Biochemist: What is the target?

Structural biologist: An Actinomycetes hydrolase of the HAD superfamily, subfamily IA, variant 3, possibly just one domain of it. The site spans a strand, its flanking helices and nearby loops.

Biochemist: The target sequence is MCLVRGLVLDFGGVLTDSGSEELLIAVERARREDIRTAILSNADGRWAPPREWGHLFDAVVTSGASGVAKPDAEIYLLTASELGLEPGDCVFVDDLPVNVRGAAAAGMVGVHHTSVETTLQELEILLAIPLRG

The starting 90-residue minibinder is MKKKKKVSEKEIEELLKELEKSQEELLEIIEKGEDISEEEIEAKYRAILESFSEIAKILKESGYEEKARDARRKVINFKRRYYILLDKQN

Predicted complex (target, then binder):
Amino acid sequence: MCLVRGLVLDFGGVLTDSGSEELLIAVERARREDIRTAILSNADGRWAPPREWGHLFDAVVTSGASGVAKPDAEIYLLTASELGLEPGDCVFVDDLPVNVRGAAAAGMVGVHHTSVETTLQELEILLAIPLRG
Amino acid sequence: MKKKKKVSEKEIEELLKELEKSQEELLEIIEKGEDISEEEIEAKYRAILESFSEIAKILKESGYEEKARDARRKVINFKRRYYILLDKQN
Repeated sequence: MCLVRGLVLDFGGVLTDSGSEELLIAVERARREDIRTAILSNADGRWAPPREWGHLFDAVVTSGASGVAKPDAEIYLLTASELGLEPGDCVFVDDLPVNVRGAAAAGMVGVHHTSVETTLQELEILLAIPLRG
Repeated sequence: MKKKKKVSEKEIEELLKELEKSQEELLEIIEKGEDISEEEIEAKYRAILESFSEIAKILKESGYEEKARDARRKVINFKRRYYILLDKQN
């Protein structure tokens, strides 16, 4: 079975992009379909997303807390482990191509974020869930 | 009862064959390092995803949901191979 069950998102440049409200709605929709969700950010170990997002993510992984950073394979493996998934069951979204390629090398399915619209299109394909409209 | 005007199974199989061909052709272009810009590679990649989305809609509306699931699995595998090959280029 080749069903993707994990959604891992970068924060900077993805969840902070204009129109990111649609990505948060998509995260909520994915969670209703039992997709596990995480933020993976190269950030200080004390960094946390806005409090109002507390219900949207099962894990928040930062380079500061883990001691390793994107695009090192170890941080992607750690993130999948935090979700209780294999890397091959996870999709990773990042605006930096080097980080997307790092995720792919670690076994995840990569999505290069260039706009919210194209990211949602790719996520609909990968998750088989309606995410737009 | 009149025969409904639907996309035939033969037409569907041709659409899927062309989609698979497009996937393999792009992967071969990247793997061989052909003289093509990164912008053109990305454009071809996105056209493949758009084609899948259109075909998947046709398959669901025509009652071929299993074929849609199979095509999705192949596109997901294509995406994994795409980024692995791009990584080797950089």

How are its variants judged?

Structural biologist: Structures and binding outcomes alike are computed, not measured. Each variant is compared with the working design, the best so far. Replacements are in the binder, mostly its second and third helices; the residues they contact are the target's.

Biochemist: What about Tyr45→His and Leu49→Met in the second helix? Tyr45 hydrogen-bonds to Glu122, and Leu49 packs against Glu122 and Ile125.

Structural biologist: The pair outperforms the start by far in silico and becomes the working design. His45 only grazes Glu122, Met49 keeps leucine's partners, and the binder's Tyr83 stops packing against His112. These contacts don't explain the gain.

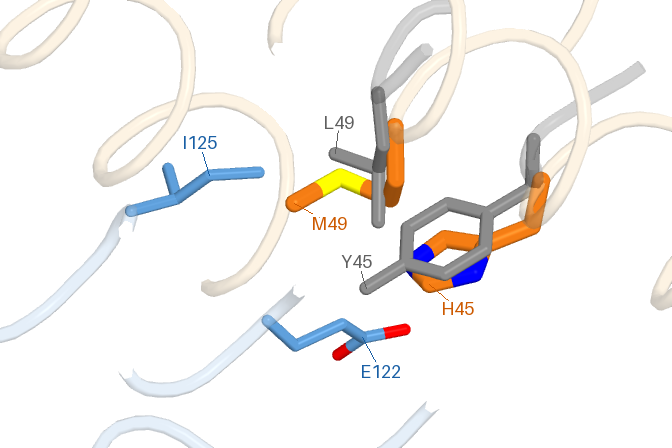
Leu49→Met and Tyr45→His beside Glu122 and Ile125, with old side chains gray, new ones orange and target residues blue. Dashes in these pictures mark polar contacts in a single prediction; the text goes by what most predictions agree on, which may be fewer bonds.

Biochemist: And Met49→Lys, Ile84→Met and Asp87→Asn? Met49 lies against Glu122 and Ile125, Ile84 brushes Ala104, and Asp87 contacts Arg101.

Structural biologist: This variant underperforms badly in silico, with no reliable binding mode. Putting a charge against nonpolar Ile125 may be costly.

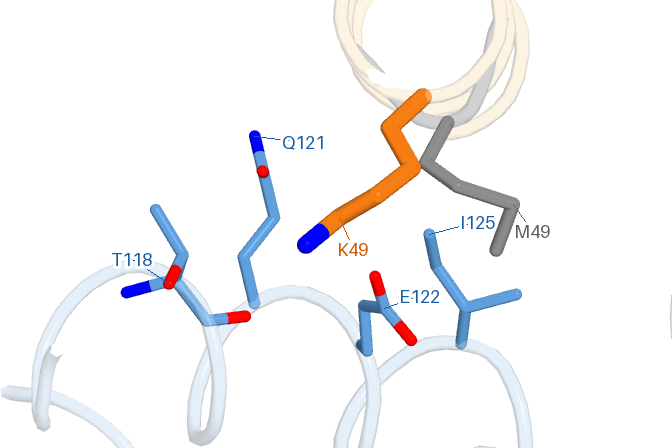
Met49→Lys, overlaid on the earlier pose, near Glu122 and Ile125.

Biochemist: Take Glu50→Lys, Phe52→Leu, Lys79→Phe and Asn90→Pro. Glu50 grazes Gln121, Asn90 grazes Arg101, and Phe52 covers Ile125. Lys79 touches Val109 and Leu126, hydrogen-bonds to Gly110's backbone and pairs with Glu122.

Structural biologist: In silico, the set underperforms heavily, and its placement is uncertain. Leucine may cover Ile125 poorly, or a rigid ring at 79 may crowd the strand.

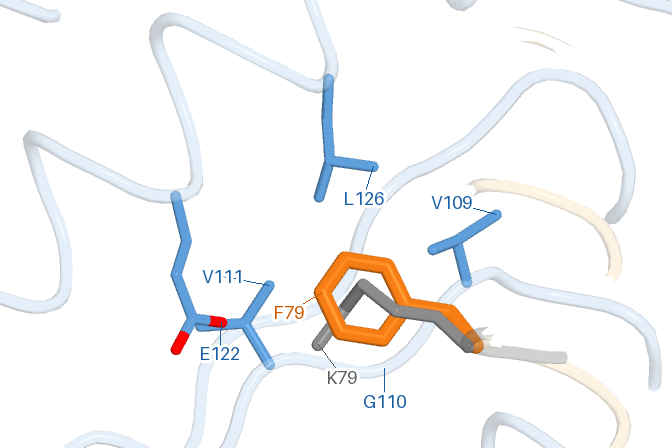
Lys79→Phe near Val109, Gly110, Glu122 and Leu126.

Biochemist: What of Glu9→Lys, Lys79→Val, Asp87→His and Asn90→Gln? Glu9, in the first helix, has no lasting contact; the others sit as before.

Structural biologist: They outperform the working design in silico, and all four are carried forward. Val79 retains only Val109, His87 spans Arg101 and Ala105, and Lys9 and Gln90 make no stable contact. The binder's Ile84 settles on Ala104, and its Arg72 hydrogen-bonds to Ile125's backbone. Better packing may outweigh the lost salt bridge.

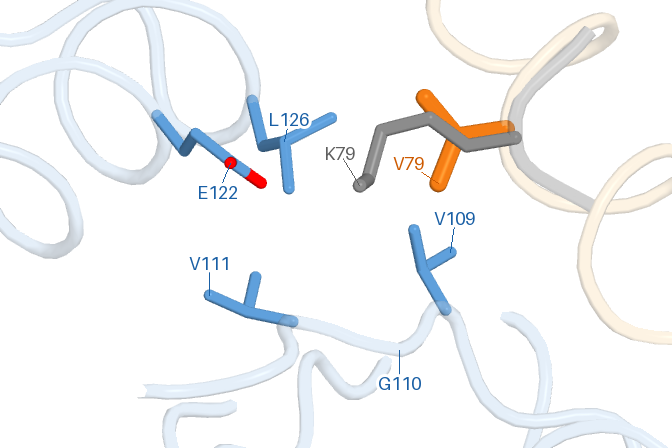
Lys79→Val near Val109, Glu122 and Leu126.

Biochemist: Consider Ile76→Val, Arg80→Met and Leu86→Tyr in the third helix. Ile76 skims Val109 and Leu126, and Leu86 rests on Arg101. Arg80 hydrogen-bonds to the Gly88 and Gly107 backbones and packs against Gly88 and Val109.

Structural biologist: The trio underperforms severely in silico, without a dependable pose. One suspect is methionine, which cannot donate arginine's hydrogen bonds.

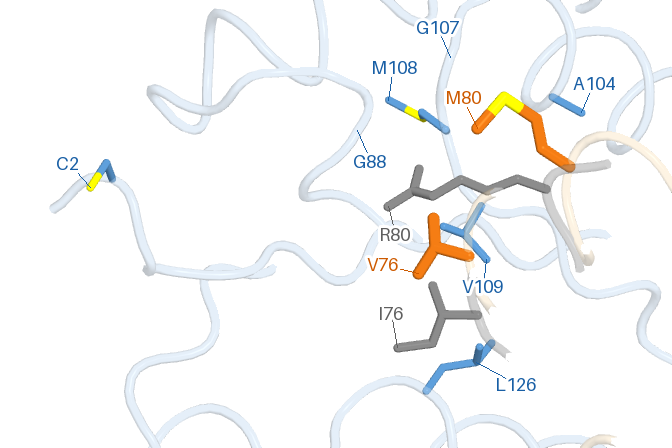
Arg80→Met and Ile76→Val near Gly88, Gly107, Val109 and Leu126.

Biochemist: And Arg80→Met with Glu42→His, where Glu42 just reaches His112?

Structural biologist: That also underperforms in silico, though less sharply. His42 has no persistent partner, and Met80 keeps only Val109. The lost backbone bonds are the likelier cause, since Glu42 made so little contact.

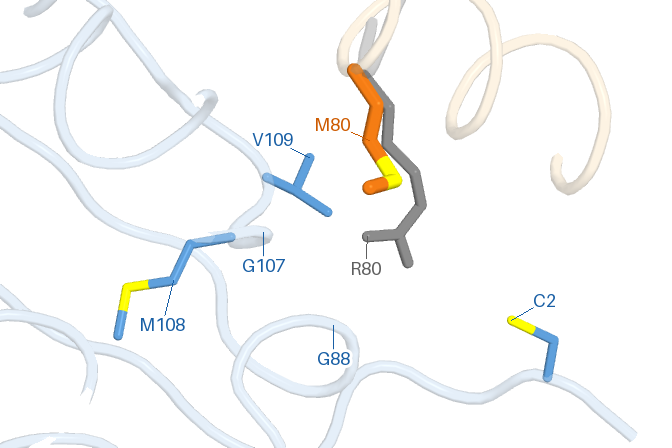
Arg80→Met near Gly88, Gly107 and Val109.

Biochemist: How about Glu42→Asp, Phe52→Leu and Tyr83→Gly? Glu42 grazes His112 and Phe52 covers Ile125. Tyr83 lies across Val100, Gly110 and His112, hydrogen-bonding to His112's backbone.

Structural biologist: The variant underperforms greatly in silico and finds no convincing pose. Two aromatic contacts go at once, and glycine may also loosen the helix.

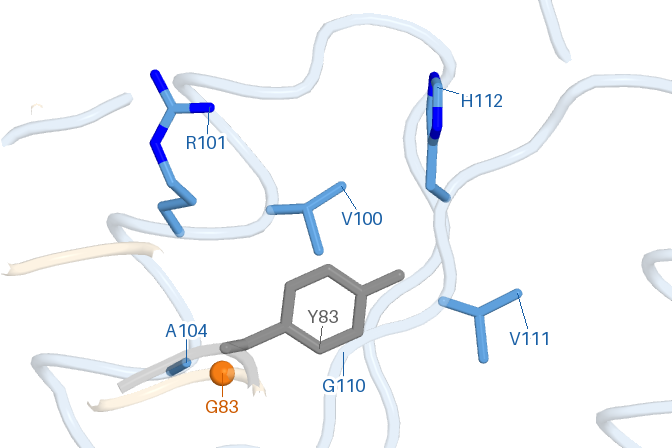
Tyr83→Gly, overlaid on the earlier pose, near Val100, Gly110 and His112.

Biochemist: Suppose Tyr83→Gln comes with Met49→Leu and His87→Trp. Met49 now touches Ile125, and His87 touches Arg101 and Ala105.

Structural biologist: Together they underperform by a wide margin in silico. Leu49 contacts Glu122 and Ile125, and Trp87 keeps histidine's partners, but the binder's Leu86 leaves Arg101. Gln83 packs and hydrogen-bonds only at Gly110, so losing the ring over Val100 may matter.

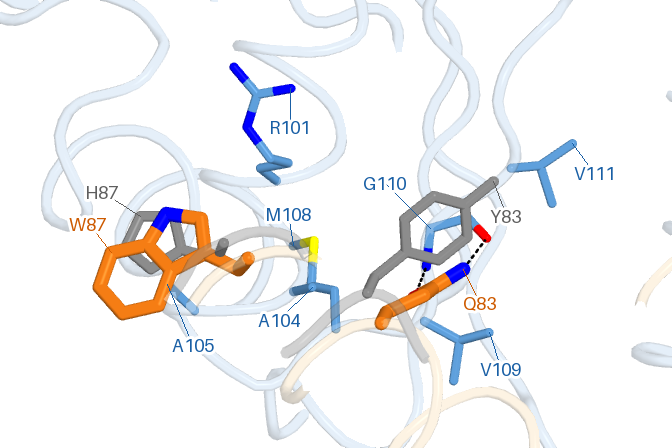
Tyr83→Gln and His87→Trp near Arg101, Ala105 and Gly110.

Biochemist: What about Phe52→Arg, Arg72→Pro and Leu86→Glu? Phe52 meets Ile125, Leu86 meets Arg101, and Arg72 bonds to Ile125's backbone while touching Ala128.

Structural biologist: In silico they underperform drastically, leaving no trustworthy arrangement. Proline could disrupt the third helix, and arginine is probably a poor cover for Ile125.

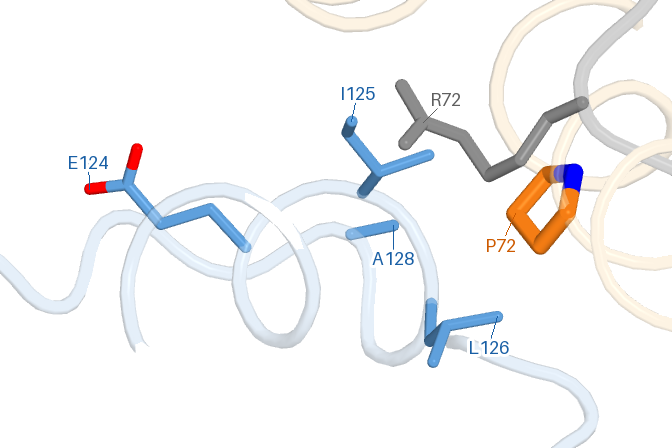
Arg72→Pro near Ile125 and Ala128.

Biochemist: And Arg72→Ser with His45→Phe, Arg73→Glu and Ile84→Tyr? His45 skims Glu122, Arg73 skims Met1, and Ile84 packs against Ala104.

Structural biologist: These underperform markedly in silico, although the binder's Arg46 gains a salt bridge to Glu122. Phe45 and Glu73 remain marginal, Tyr84 only brushes Ala104, and Ser72 loses its hold, presumably being too short.

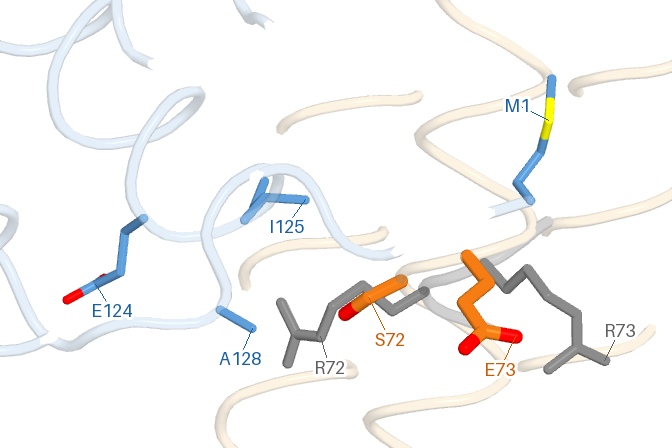
Arg72→Ser and Arg73→Glu near Met1, Ile125 and Ala128.

Biochemist: Take Ile76→Val, Val79→Tyr and Tyr83→Phe. Ile76 grazes Val109 and Leu126, Val79 touches Val109, and Tyr83 bonds to His112's backbone.

Structural biologist: The combination underperforms steeply in silico, and the binder shifts. Val76 reaches Leu3, Ile125 and Leu126; Tyr79 touches Val109 and Leu126 and bonds to Glu122. Phe83 covers Val100, Ala104 and Gly110 without a hydrogen bond. Binder residues 80, 84 and 86 all lose contacts, perhaps displaced by the bulk at 79.

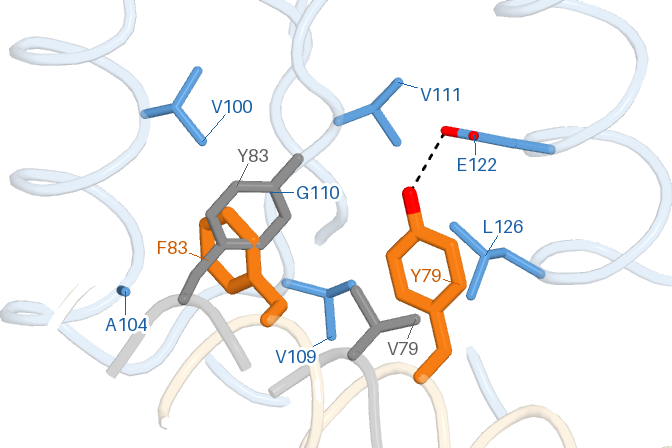
Tyr83→Phe and Val79→Tyr near Val100, Val109, Gly110 and Glu122.

Biochemist: What of Phe52→Leu, Arg72→Gln, Arg80→Lys and Tyr83→Gly? The old residues hold Ile125, Ala128, the Gly88 and Gly107 backbones, and the strand.

Structural biologist: That set underperforms substantially in silico. Gln72 bonds to Leu126's backbone and Lys80 to Gly88's, but Leu52 lets go of Ile125, Gly83 merely grazes Ala104, and the binder's Ile84 loses Ala104. The missing rings seem the likeliest cause.

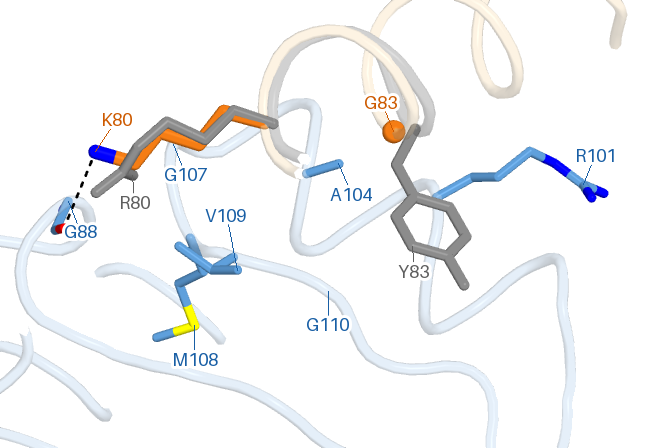
Arg80→Lys and Tyr83→Gly near Gly88, Ala104 and Val109.

Biochemist: And Arg72→Glu with Arg80→Leu, where both arginines bond to target backbone?

Structural biologist: The pair underperforms strongly in silico and binds in a different pose. Glu72 pairs with Arg132 but sits near like-charged Glu124, while Leu80 lands on Ile125. Neither side chain donates hydrogen bonds, which may be why the binder moves.

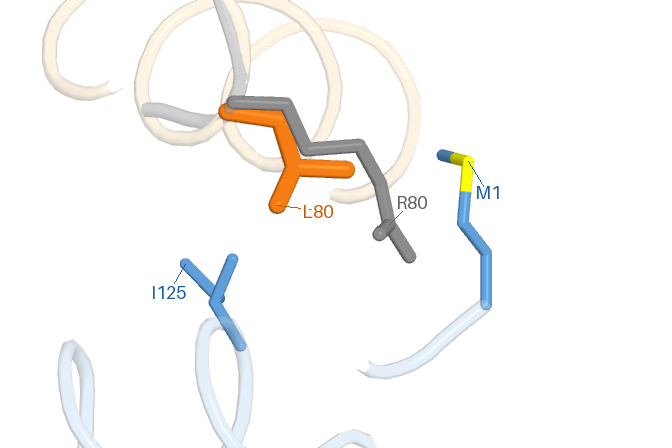
Arg80→Leu near Met1 and Ile125, with the old binder overlaid on the new pose.

Biochemist: What about Arg72→His and Arg80→Lys at the same positions?

Structural biologist: They roughly match the working design in silico, so it stays unchanged. His72 bonds to the Ile125 and Leu126 backbones and touches Ala128; Lys80 keeps Gly88 and Val109. The binder's His45 also gains a bond to Glu122. Other hydrogen-bond donors can apparently stand in for arginine.

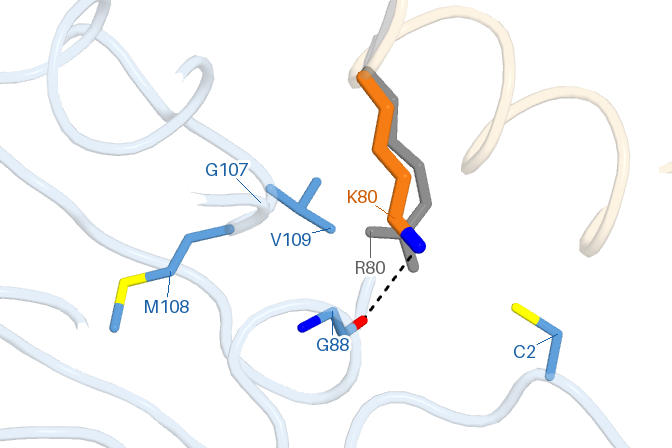
Arg80→Lys near Gly88, Gly107 and Val109.

Biochemist: Consider Ile76→Val, Tyr83→His and His87→Tyr. Ile76 skims Val109 and Leu126, Tyr83 spans Val100, Gly110 and His112, and His87 meets Arg101 and Ala105.

Structural biologist: This variant outperforms the working design in silico and takes its place. His83 covers Val100 and Gly110 and bonds to Gly110's backbone, while Tyr87 keeps Arg101 and Ala105. Val76 and the binder's Val79 both pack against Leu126, and its His45 bonds to Glu122. The fit may be snugger, though no replacement earns the credit alone.

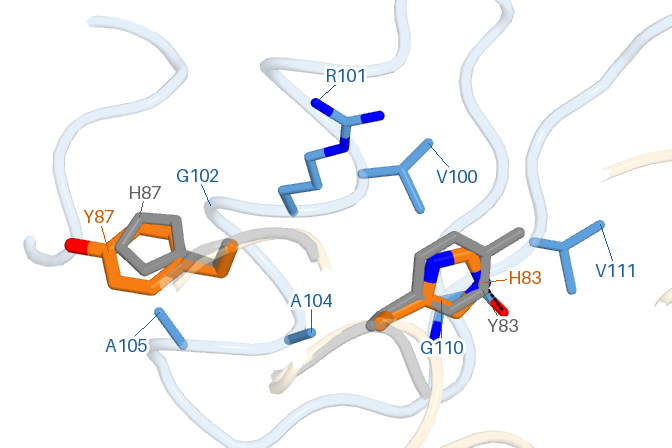
Tyr83→His and His87→Tyr near Val100, Arg101, Ala105 and Gly110.

Biochemist: And Arg46→Asn, Val76→Met, Arg80→Asn and His83→Asn? Arg46 brushes Thr114 and Thr118, Val76 touches Leu126, Arg80 holds Gly88 and Val109, and His83 holds Val100 and Gly110.

Structural biologist: In silico the variant underperforms by far, and its pose shifts. Asn46 loses contact, Met76 moves to Val4 and Val109, and Asn80 bonds to the Ala104 and Met108 backbones. Asn83 keeps histidine's partners, but the binder's Val79 leaves Leu126. The shorter reach at 80 or longer side chain at 76 may pull the helix out of place.

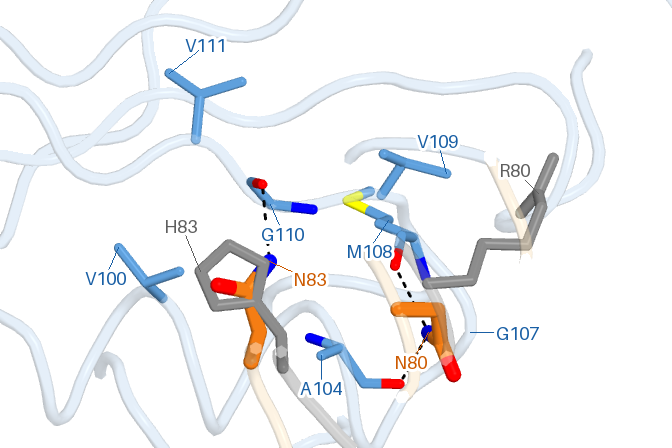
His83→Asn and Arg80→Asn near Val100, Ala104, Met108 and Gly110.

Biochemist: Which design is best overall?

Structural biologist: The one with Lys9, His45, Met49, Val76, Val79, His83, Tyr87 and Gln90. It far outperforms the start in silico, with a confidently predicted interface. Its sequence is MKKKKKVSKKEIEELLKELEKSQEELLEIIEKGEDISEEEIEAKHRAIMESFSEIAKILKESGYEEKARDARRKVVNFVRRYHILLYKQQ

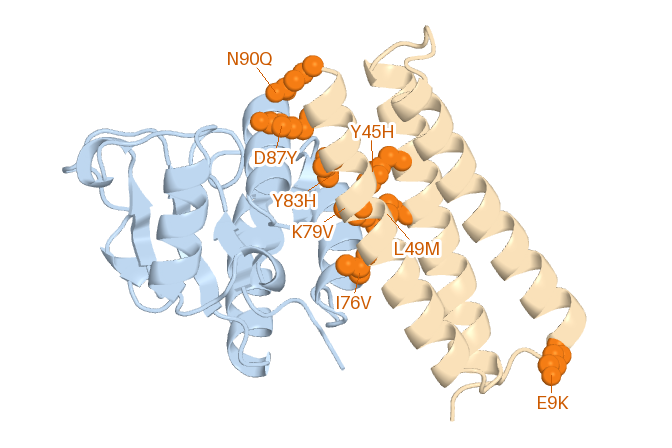
The final complex, with the target pale blue, the binder pale orange and side chains that differ from the start as orange spheres.

Biochemist: So what does this target want from a binder?

Structural biologist: The predictions favor nonpolar cover for the target's Ile125, Leu126 and Val109, from the binder's Met49, Phe52 and compact valines at 76 and 79. They favor a long, positive donor at 80 reaching Gly88's backbone, and arginine or perhaps histidine at 72 beside Ile125. Position 83 suits a ring that covers Val100 and also bonds to the strand's backbone. The binder's Ile84, Leu86 and Tyr87 pack against Ala104, Arg101 and Ala105, while its Glu42 and His45 bond to His112 and Glu122.

Most replacements come in groups, so individual blame is tentative. Still, the predictions argue against charges at 49 or 52, leucine at 52, aromatics at 79, nonpolar or short side chains at 80, glycine at 83, and proline, serine or glutamate at 72.